The target is the CRISPR-associated endonuclease Cas2 from Micromonosporaceae.

Target sequence: MNRPVLVVYDIVNDRRRAEVRARLGPIADRFQYSGWLVPPEVNLTAARVVADLAAVAGPADRIHGHAPCPDCARRARWLPARQPHRLTRQPGWTAH

Starting nanobody, numbered sequentially along the chain: EVQLVESGGGLVQAGGSLRLSCVASGITLENRLLAWYRQPPGNERDWVATILRDFLKYADSVKGRFTVSRDNAKNTLYLQMNSLEPEDTATYYCWDYDRRIWGQGTLVTVSS

Structure prediction before any mutation:
Amino acid sequence: MNRPVLVVYDIVNDRRRAEVRARLGPIADRFQYSGWLVPPEVNLTAARVVADLAAVAGPADRIHGHAPCPDCARRARWLPARQPHRLTRQPGWTAH
Amino acid sequence: EVQLVESGGGLVQAGGSLRLSCVASGITLENRLLAWYRQPPGNERDWVATILRDFLKYADSVKGRFTVSRDNAKNTLYLQMNSLEPEDTATYYCWDYDRRIWGQGTLVTVSS
């Protein structure tokens, strides 16, 4: 079963941080400055996503990926949860 | 051997349209995570659009103007570009995520 991949990072260098964003933008939705959600339709594992980003990371950088199960993903909470209209994403990630 | 070949670029006036093609050999494009990128002169490669089956995603700068599509029978990825602006001037590349391969690129020049 395809799972979303939650990606968070601390990237020290501005150029490397821009490169990480460039690699995530095509496949993921940004929800915070250093937080991204790869929707389950993209069908990538956390290991694959982190490995792809590791190619541009430096020794002081930190990158984490997590592929929560469907029940765990449904338990996720957001602040601000009650901002209408801004919660809508294109169907890619909201379909699960 | 896997190859991607882009074509359809050229010179066009602002407001015009072009359709780019990316023909694949050595792989079948169906069910693959594919993207278009562009590299403006003297700048880094920028993401334009992604397709995987019915999943579609566009960069904010091209939403509503560009459409990505795939013809599985022709093993070809397309980028329809409408309402072109001078800022769209770039070499356009197709990209296969899994193989991490680019084509040679096709140059699009949009004049004022």

Every structure and binding outcome here is a computed prediction, not a measurement.

The first variant is R32->D/L52->A/Y97->F. In the starting binder, R32 has no steady contact, L52 rests on target V42, and Y97 touches target I27, L44, R48 and D52, hydrogen-bonding to the last. Following these mutations, the target is predicted to be bound far better, and all three are carried forward. The binder shifts: F97 keeps I27 and hydrogen-bonds to R48 through its backbone, A52 grazes E41, and D32 stays free. Trimming positions 52 and 97 may allow a better fit, though no single mutation can be credited.

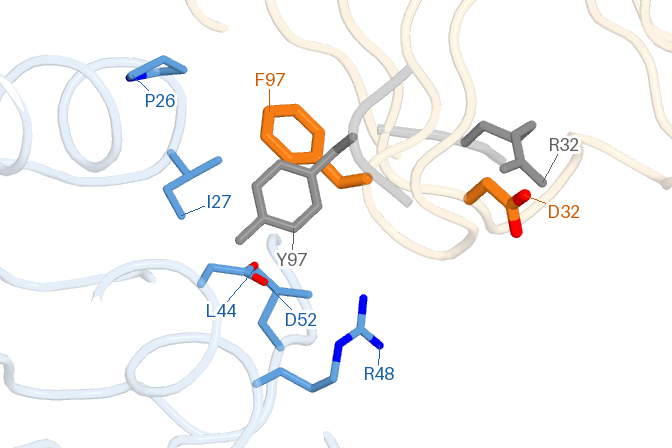
Y97->F and R32->D with target I27, R48 and D52, showing old side chains in gray, new ones in orange and target residues in blue. Only one of the repeated predictions is pictured each time, with dashes for its possible hydrogen bonds; the text goes by what most predictions agree on, which may be fewer bonds.

L33->I/F55->Y/D98->Q changes all three binding loops. L33 now lies on target V42 and L44, F55 covers I27, P39, E41, V42 and R86, and D98 grazes R48. If the binder undergoes these mutations, the complex is expected to form less readily than with the best design so far. I33 keeps the same partners, Q98 makes only glancing contacts, and Y55 trades R86 for a hydrogen bond to target D29. Binder D54 loses its packing on target E41, but the contacts give no clear cause.

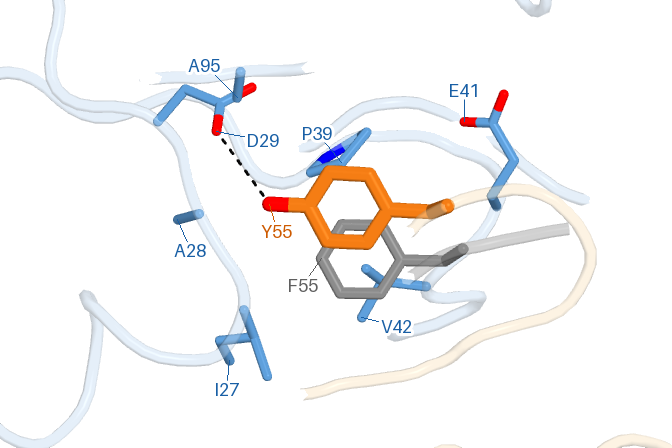
F55->Y with target I27, D29, P39, E41 and V42.

T50->F/F55->L/K57->Q alters CDR2, where T50 hydrogen-bonds to the target backbone at P26, K57 does so at G25 and A28, and F55 provides broad packing. This variant is predicted to bind far more weakly, and it has no reliable pose. Losing the hydroxyl, the aromatic ring and the charged amine together probably removes too many anchors.

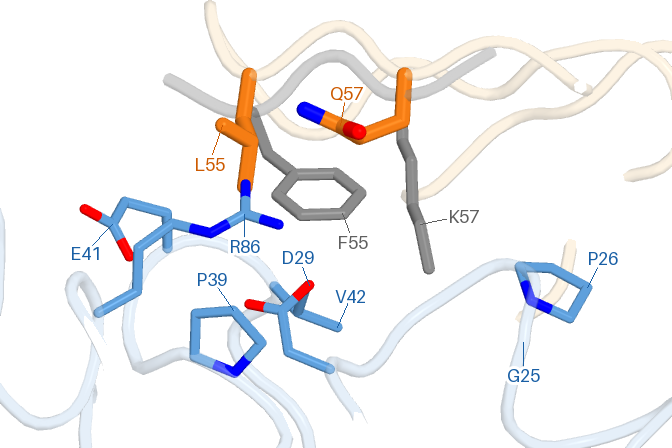
F55->L and K57->Q laid onto the earlier pose, with target G25, P26, P39 and V42.

D98->Q alone replaces a CDR3 residue that only brushes target R48. The mutation leaves predicted binding about as it is and is not kept. Q98 skims L44 and R48, apparently finding no firm partner in this pose.

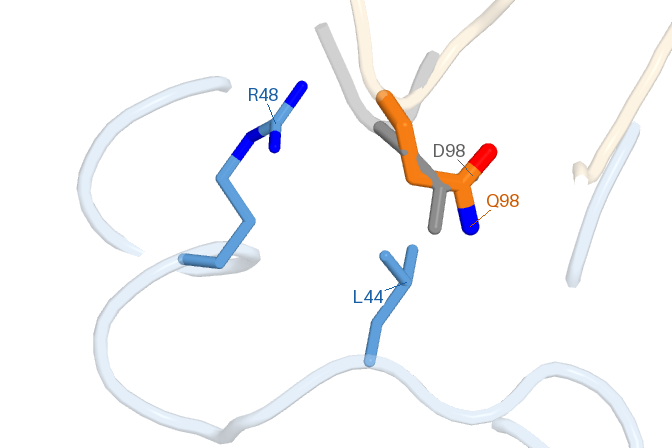
D98->Q with target L44 and R48.

In L33->M/L56->N/F97->H, the outgoing L33 touches target V42 and L44, L56 has no steady partner, and F97 sits on I27. The predicted binding outlook is strongly negative. No dependable pose emerges, but a polar histidine may be a poor match for the hydrocarbon side chain of I27.

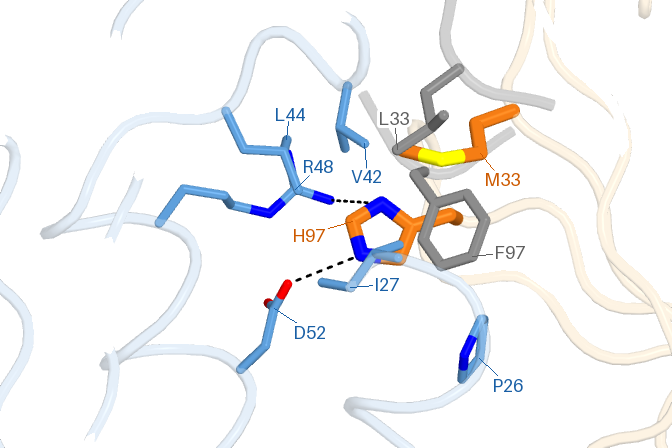
L33->M and F97->H with target I27, V42 and L44.

L33->G/T50->W/D98->E replaces the leucine on target V42 and L44, the threonine bonded to the P26 backbone and the aspartate near R48. The prediction is for a much worse binder, whose placement is uncertain. Tryptophan may be too bulky where threonine approaches the target backbone, while glycine offers no side chain for packing.

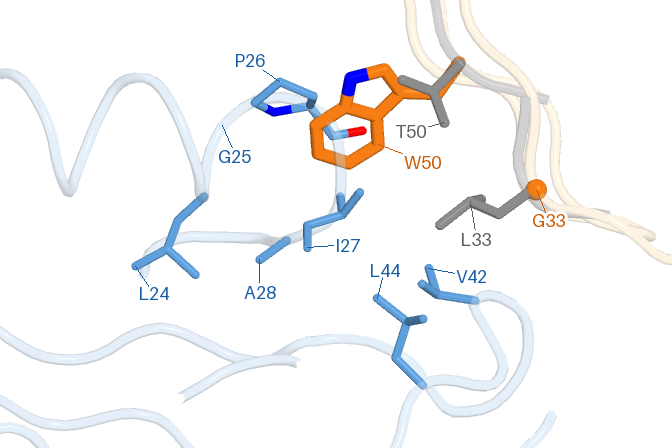
T50->W and L33->G laid onto the earlier pose, with target P26, V42 and L44.

L33->Q/D54->V/L56->Y again changes the leucine on target V42 and L44 and the uninvolved L56, along with D54, which touches target E41 and forms a salt bridge with R89. With these mutations, the target is expected to be bound far worse. The model settles on no clear pose. Valine cannot keep the salt bridge, and a long polar side chain at 33 may suit its nonpolar neighbors badly.

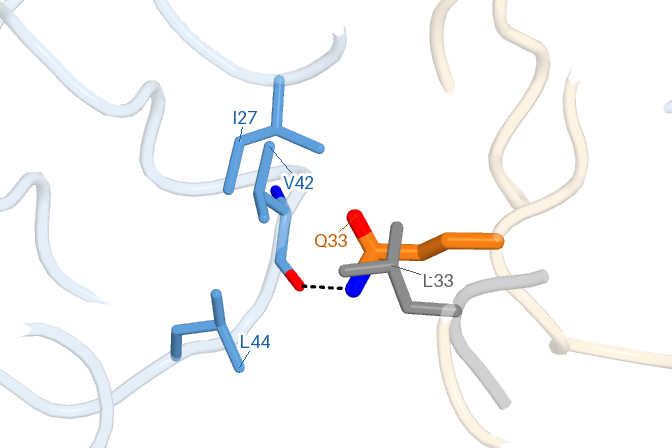
L33->Q with target I27, V42 and L44.

L33->A/F55->W/L56->T shrinks the residue on target V42 and L44, enlarges the ring over I27, P39, E41 and V42, and changes the free position 56. The complex is predicted to form more readily, making this the best design so far. The pose shifts, with A33 touching just V42 and binder A52 settling onto target E41 and V42. W55 covers those four residues and hydrogen-bonds to target D29. Y55 made that bond too, in a weaker design, so the larger ring or the room freed at 33 may matter more.

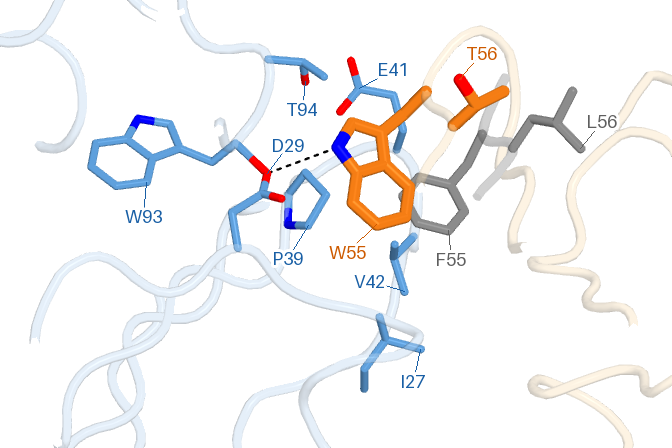
F55->W and L56->T with target I27, D29, P39, E41 and V42.

A52->L/R53->I/D98->E comes next. A52 contacts target E41 and V42, R53 leans on E41, and the backbone of D98 now hydrogen-bonds to R48. This binder is modelled as binding far more weakly than the best design so far. It cannot be placed with confidence, perhaps because the shifted pose leaves too little room for leucine at 52.

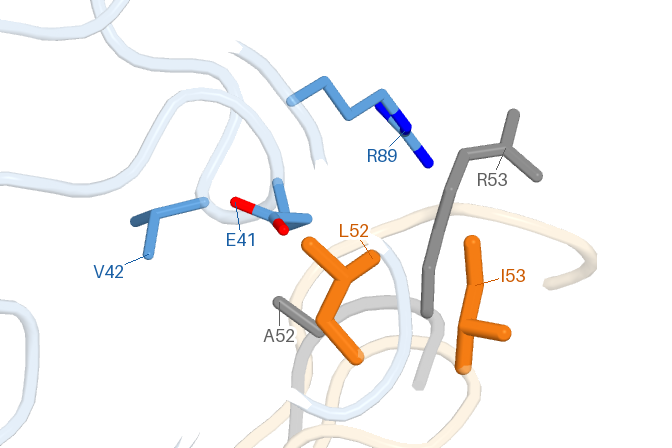
A52->L and R53->I with target E41, V42 and R89.

A33->S/R53->L/D98->N changes residues that meet target V42, E41 and R48, respectively. These mutations leave predicted binding roughly unchanged and are set aside. S33 adds a hydrogen bond to the V42 backbone, L53 still touches E41, and binder N98 and N31 both bond to target N43. The extra bonds may only repay the cost of stripping water from polar groups, or offset the loss of a positive charge beside E41.

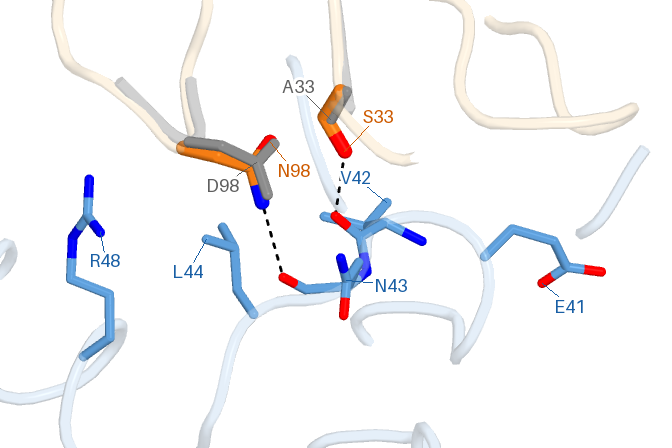
D98->N and A33->S with target V42, N43 and R48.

A52->N/F97->Y/R100->Y replaces the alanine on target E41 and V42, the phenylalanine on P26 and I27, and an arginine that lies against target R48 while forming a salt bridge with D52. The computed outlook for binding is very poor, and no trustworthy pose is found. The salt bridge is necessarily lost, and new polar groups at 52 and 97 may fit badly against largely nonpolar surfaces.

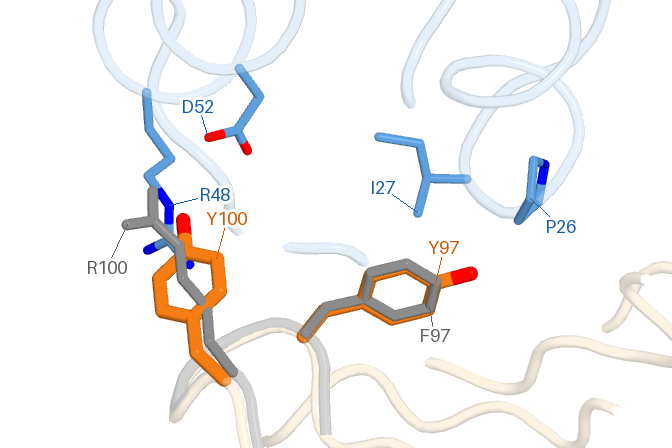
F97->Y and R100->Y laid onto the earlier pose, with target P26, I27, R48 and D52.

D98->Q is now tested in the W55 design, where D98 engages target R48 only through its backbone. The variant is predicted to be a better binder and becomes the best design so far. Q98 keeps that bond, hydrogen-bonds to the target backbone at V42 and N43, and rests on L44. Binder N31 also gains a backbone hydrogen bond to N43. The same mutation was neutral earlier, so the intervening shift in pose probably brought this loop within glutamine's reach. A mutation's value can depend on its background.

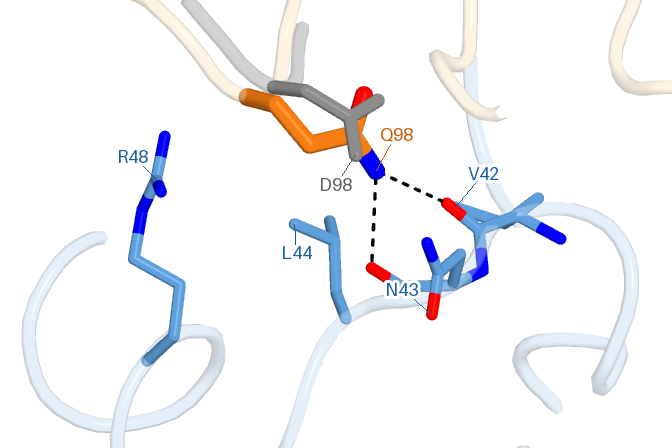
D98->Q with target V42, N43, L44 and R48.

W55->F/F97->M/R100->F swaps the tryptophan spanning target I27, A28, D29, P39, E41 and V42, the ring on P26 and I27, and the arginine paired with D52. After these mutations, the target is predicted to be bound far worse. F55 gives up A28 and D29 while gaining R89, M97 loses P26, and F100 touches R48 without any salt bridge. The combined losses probably outweigh relief from having two arginines close together.

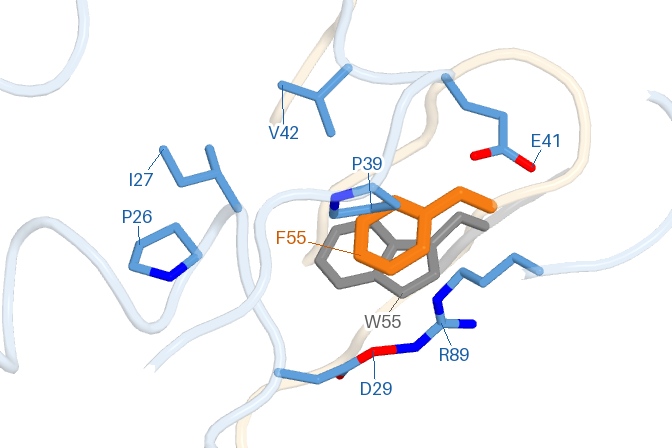
W55->F with target I27, D29, P39, E41, V42 and R89.

A33->F changes only the small CDR1 residue on target V42. The complex is expected to form far less readily. F33 reaches I27 and L44 as well as V42, but binder Q98 loses its bonds to the V42 and N43 backbone, and N31 loses its bond to N43. The ring seems to wedge these groups away from the target, so more packing need not mean a better interface.

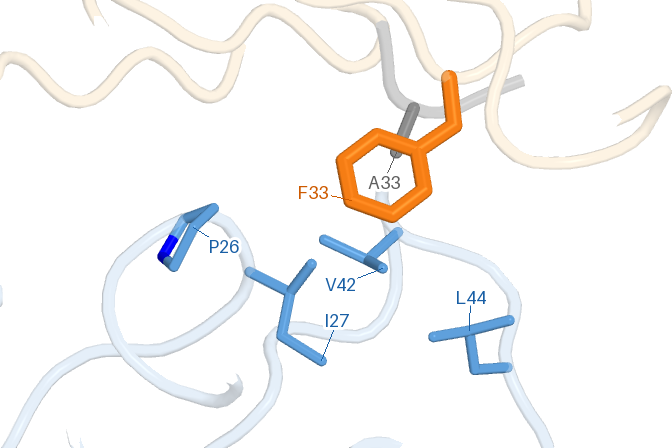
A33->F with target I27, V42 and L44.

A33->D puts a charge at that same V42 contact. This variant is predicted to bind far more weakly and lacks a convincing pose. Since a design with serine here held up, the likely problem is burying a carboxylate against a nonpolar patch, near the acidic target E41.

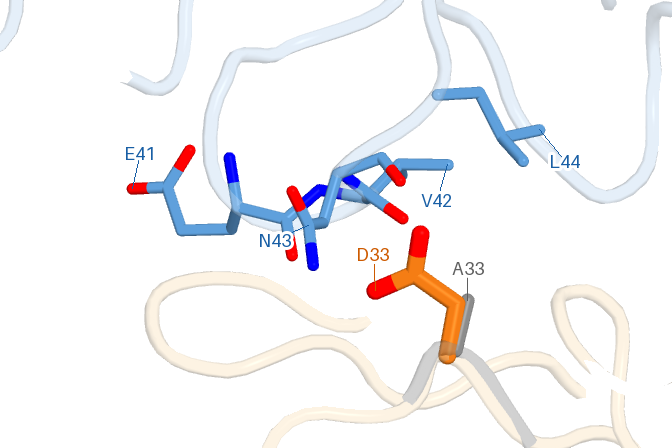
A33->D laid onto the earlier pose, with target E41, V42, N43 and L44.

N31->S alters a CDR1 residue whose backbone hydrogen-bonds to target N43. The mutation has little effect on predicted binding and is not adopted. S31 makes the same bond, as is reasonable for a contact that does not use the side chain.

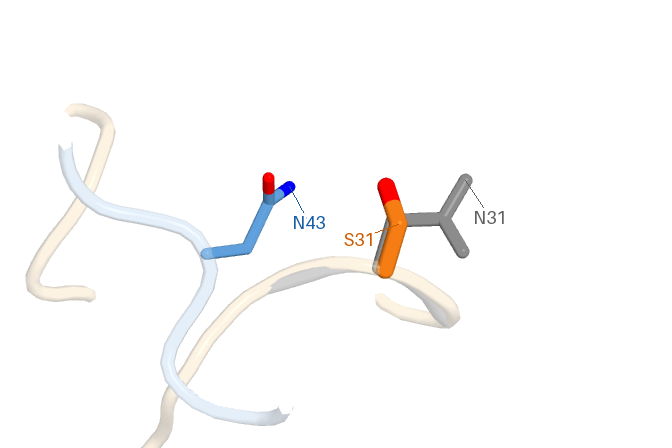
N31->S with target N43.

R53->K/F97->P/R100->N replaces the residues that pack on target E41, cover P26 and I27, and pair with D52. The predicted outlook is negative relative to the best design so far. K53 and N100 merely graze E41 and R48, and P97 retains only its backbone bond to R48. Losing both the nonpolar packing and the salt bridge plausibly explains the decline.

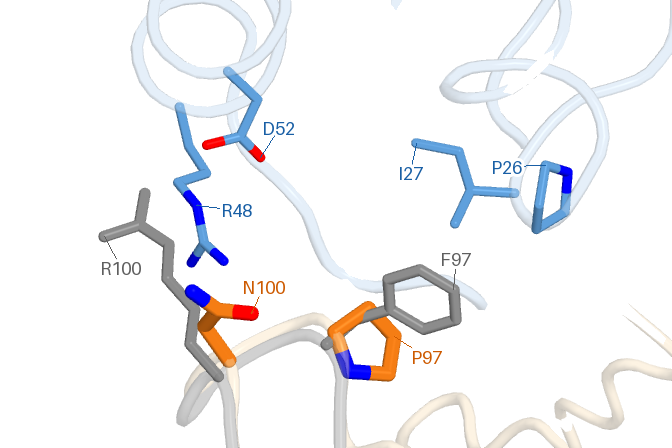
F97->P and R100->N with target P26, I27, R48 and D52.

A52->I/W55->F/F97->Y changes the alanine on target E41 and V42, the tryptophan bonded to D29 and the ring on P26 and I27. The modelled result is a much worse binder. The pose moves toward the target's C-terminal tail: I52 adds W93, F55 abandons its patch for A95, and Y97 loses P26. New backbone bonds to target T94 and H96 apparently fail to compensate. Extra bulk at 52 may help displace CDR2.

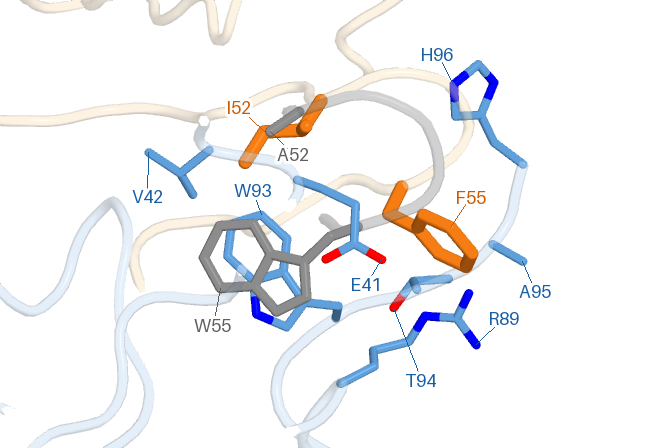
W55->F and A52->I with target E41, V42, W93 and A95.

R53->K/K57->R/R100->D changes the arginine on target E41, the lysine bonded to the G25 and A28 backbone, and the arginine paired with D52. Following these mutations, the target is expected to be bound worse. R57 keeps the backbone bonds and adds a salt bridge to D29, while D100 pairs with R48 instead of D52. However, K53 only skims E41, and binder A52 loses E41 and V42. The new charge pairs seem not to make up for looser CDR2 packing.

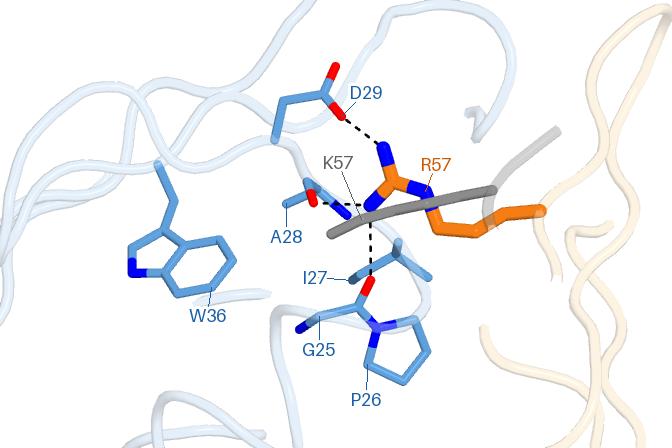
K57->R with target G25, A28 and D29.

The best design overall carries R32->D/L33->A/L52->A/F55->W/L56->T/Y97->F/D98->Q. It is predicted to bind far better than the starting nanobody, and its interface is modelled with confidence.

Final sequence: EVQLVESGGGLVQAGGSLRLSCVASGITLENDALAWYRQPPGNERDWVATIARDWTKYADSVKGRFTVSRDNAKNTLYLQMNSLEPEDTATYYCWDFQRRIWGQGTLVTVSS

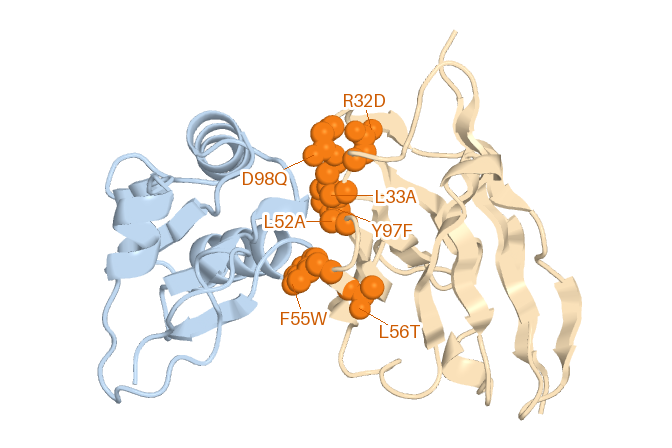
The final complex, with the target in pale blue, the binder in pale orange and side chains that differ from the start as orange spheres.

The predictions favor aromatic cover for this target's nonpolar surface: binder W55 across target I27, P39, E41 and V42, with a hydrogen bond to D29, and binder F97 on P26 and I27. Beside target V42, they favor small residues, with alanine at binder positions 33 and 52. Exposed target backbone takes hydrogen bonds from binder T50 at P26, K57 at G25 and A28, and Q98 at V42 and N43. The favored design also retains salt bridges from binder D54 to target R89 and from binder R100 to target D52.

The clearest things to avoid are a bulky ring or a negative charge at binder position 33, each tested alone. Enlarging 50 or 52, replacing F97 and giving up either salt bridge also accompany weaker predicted binding, though only alongside other mutations. Binder positions 31 and 53 appear more tolerant, so the predictions favor exploring there while preserving the close fit around target V42.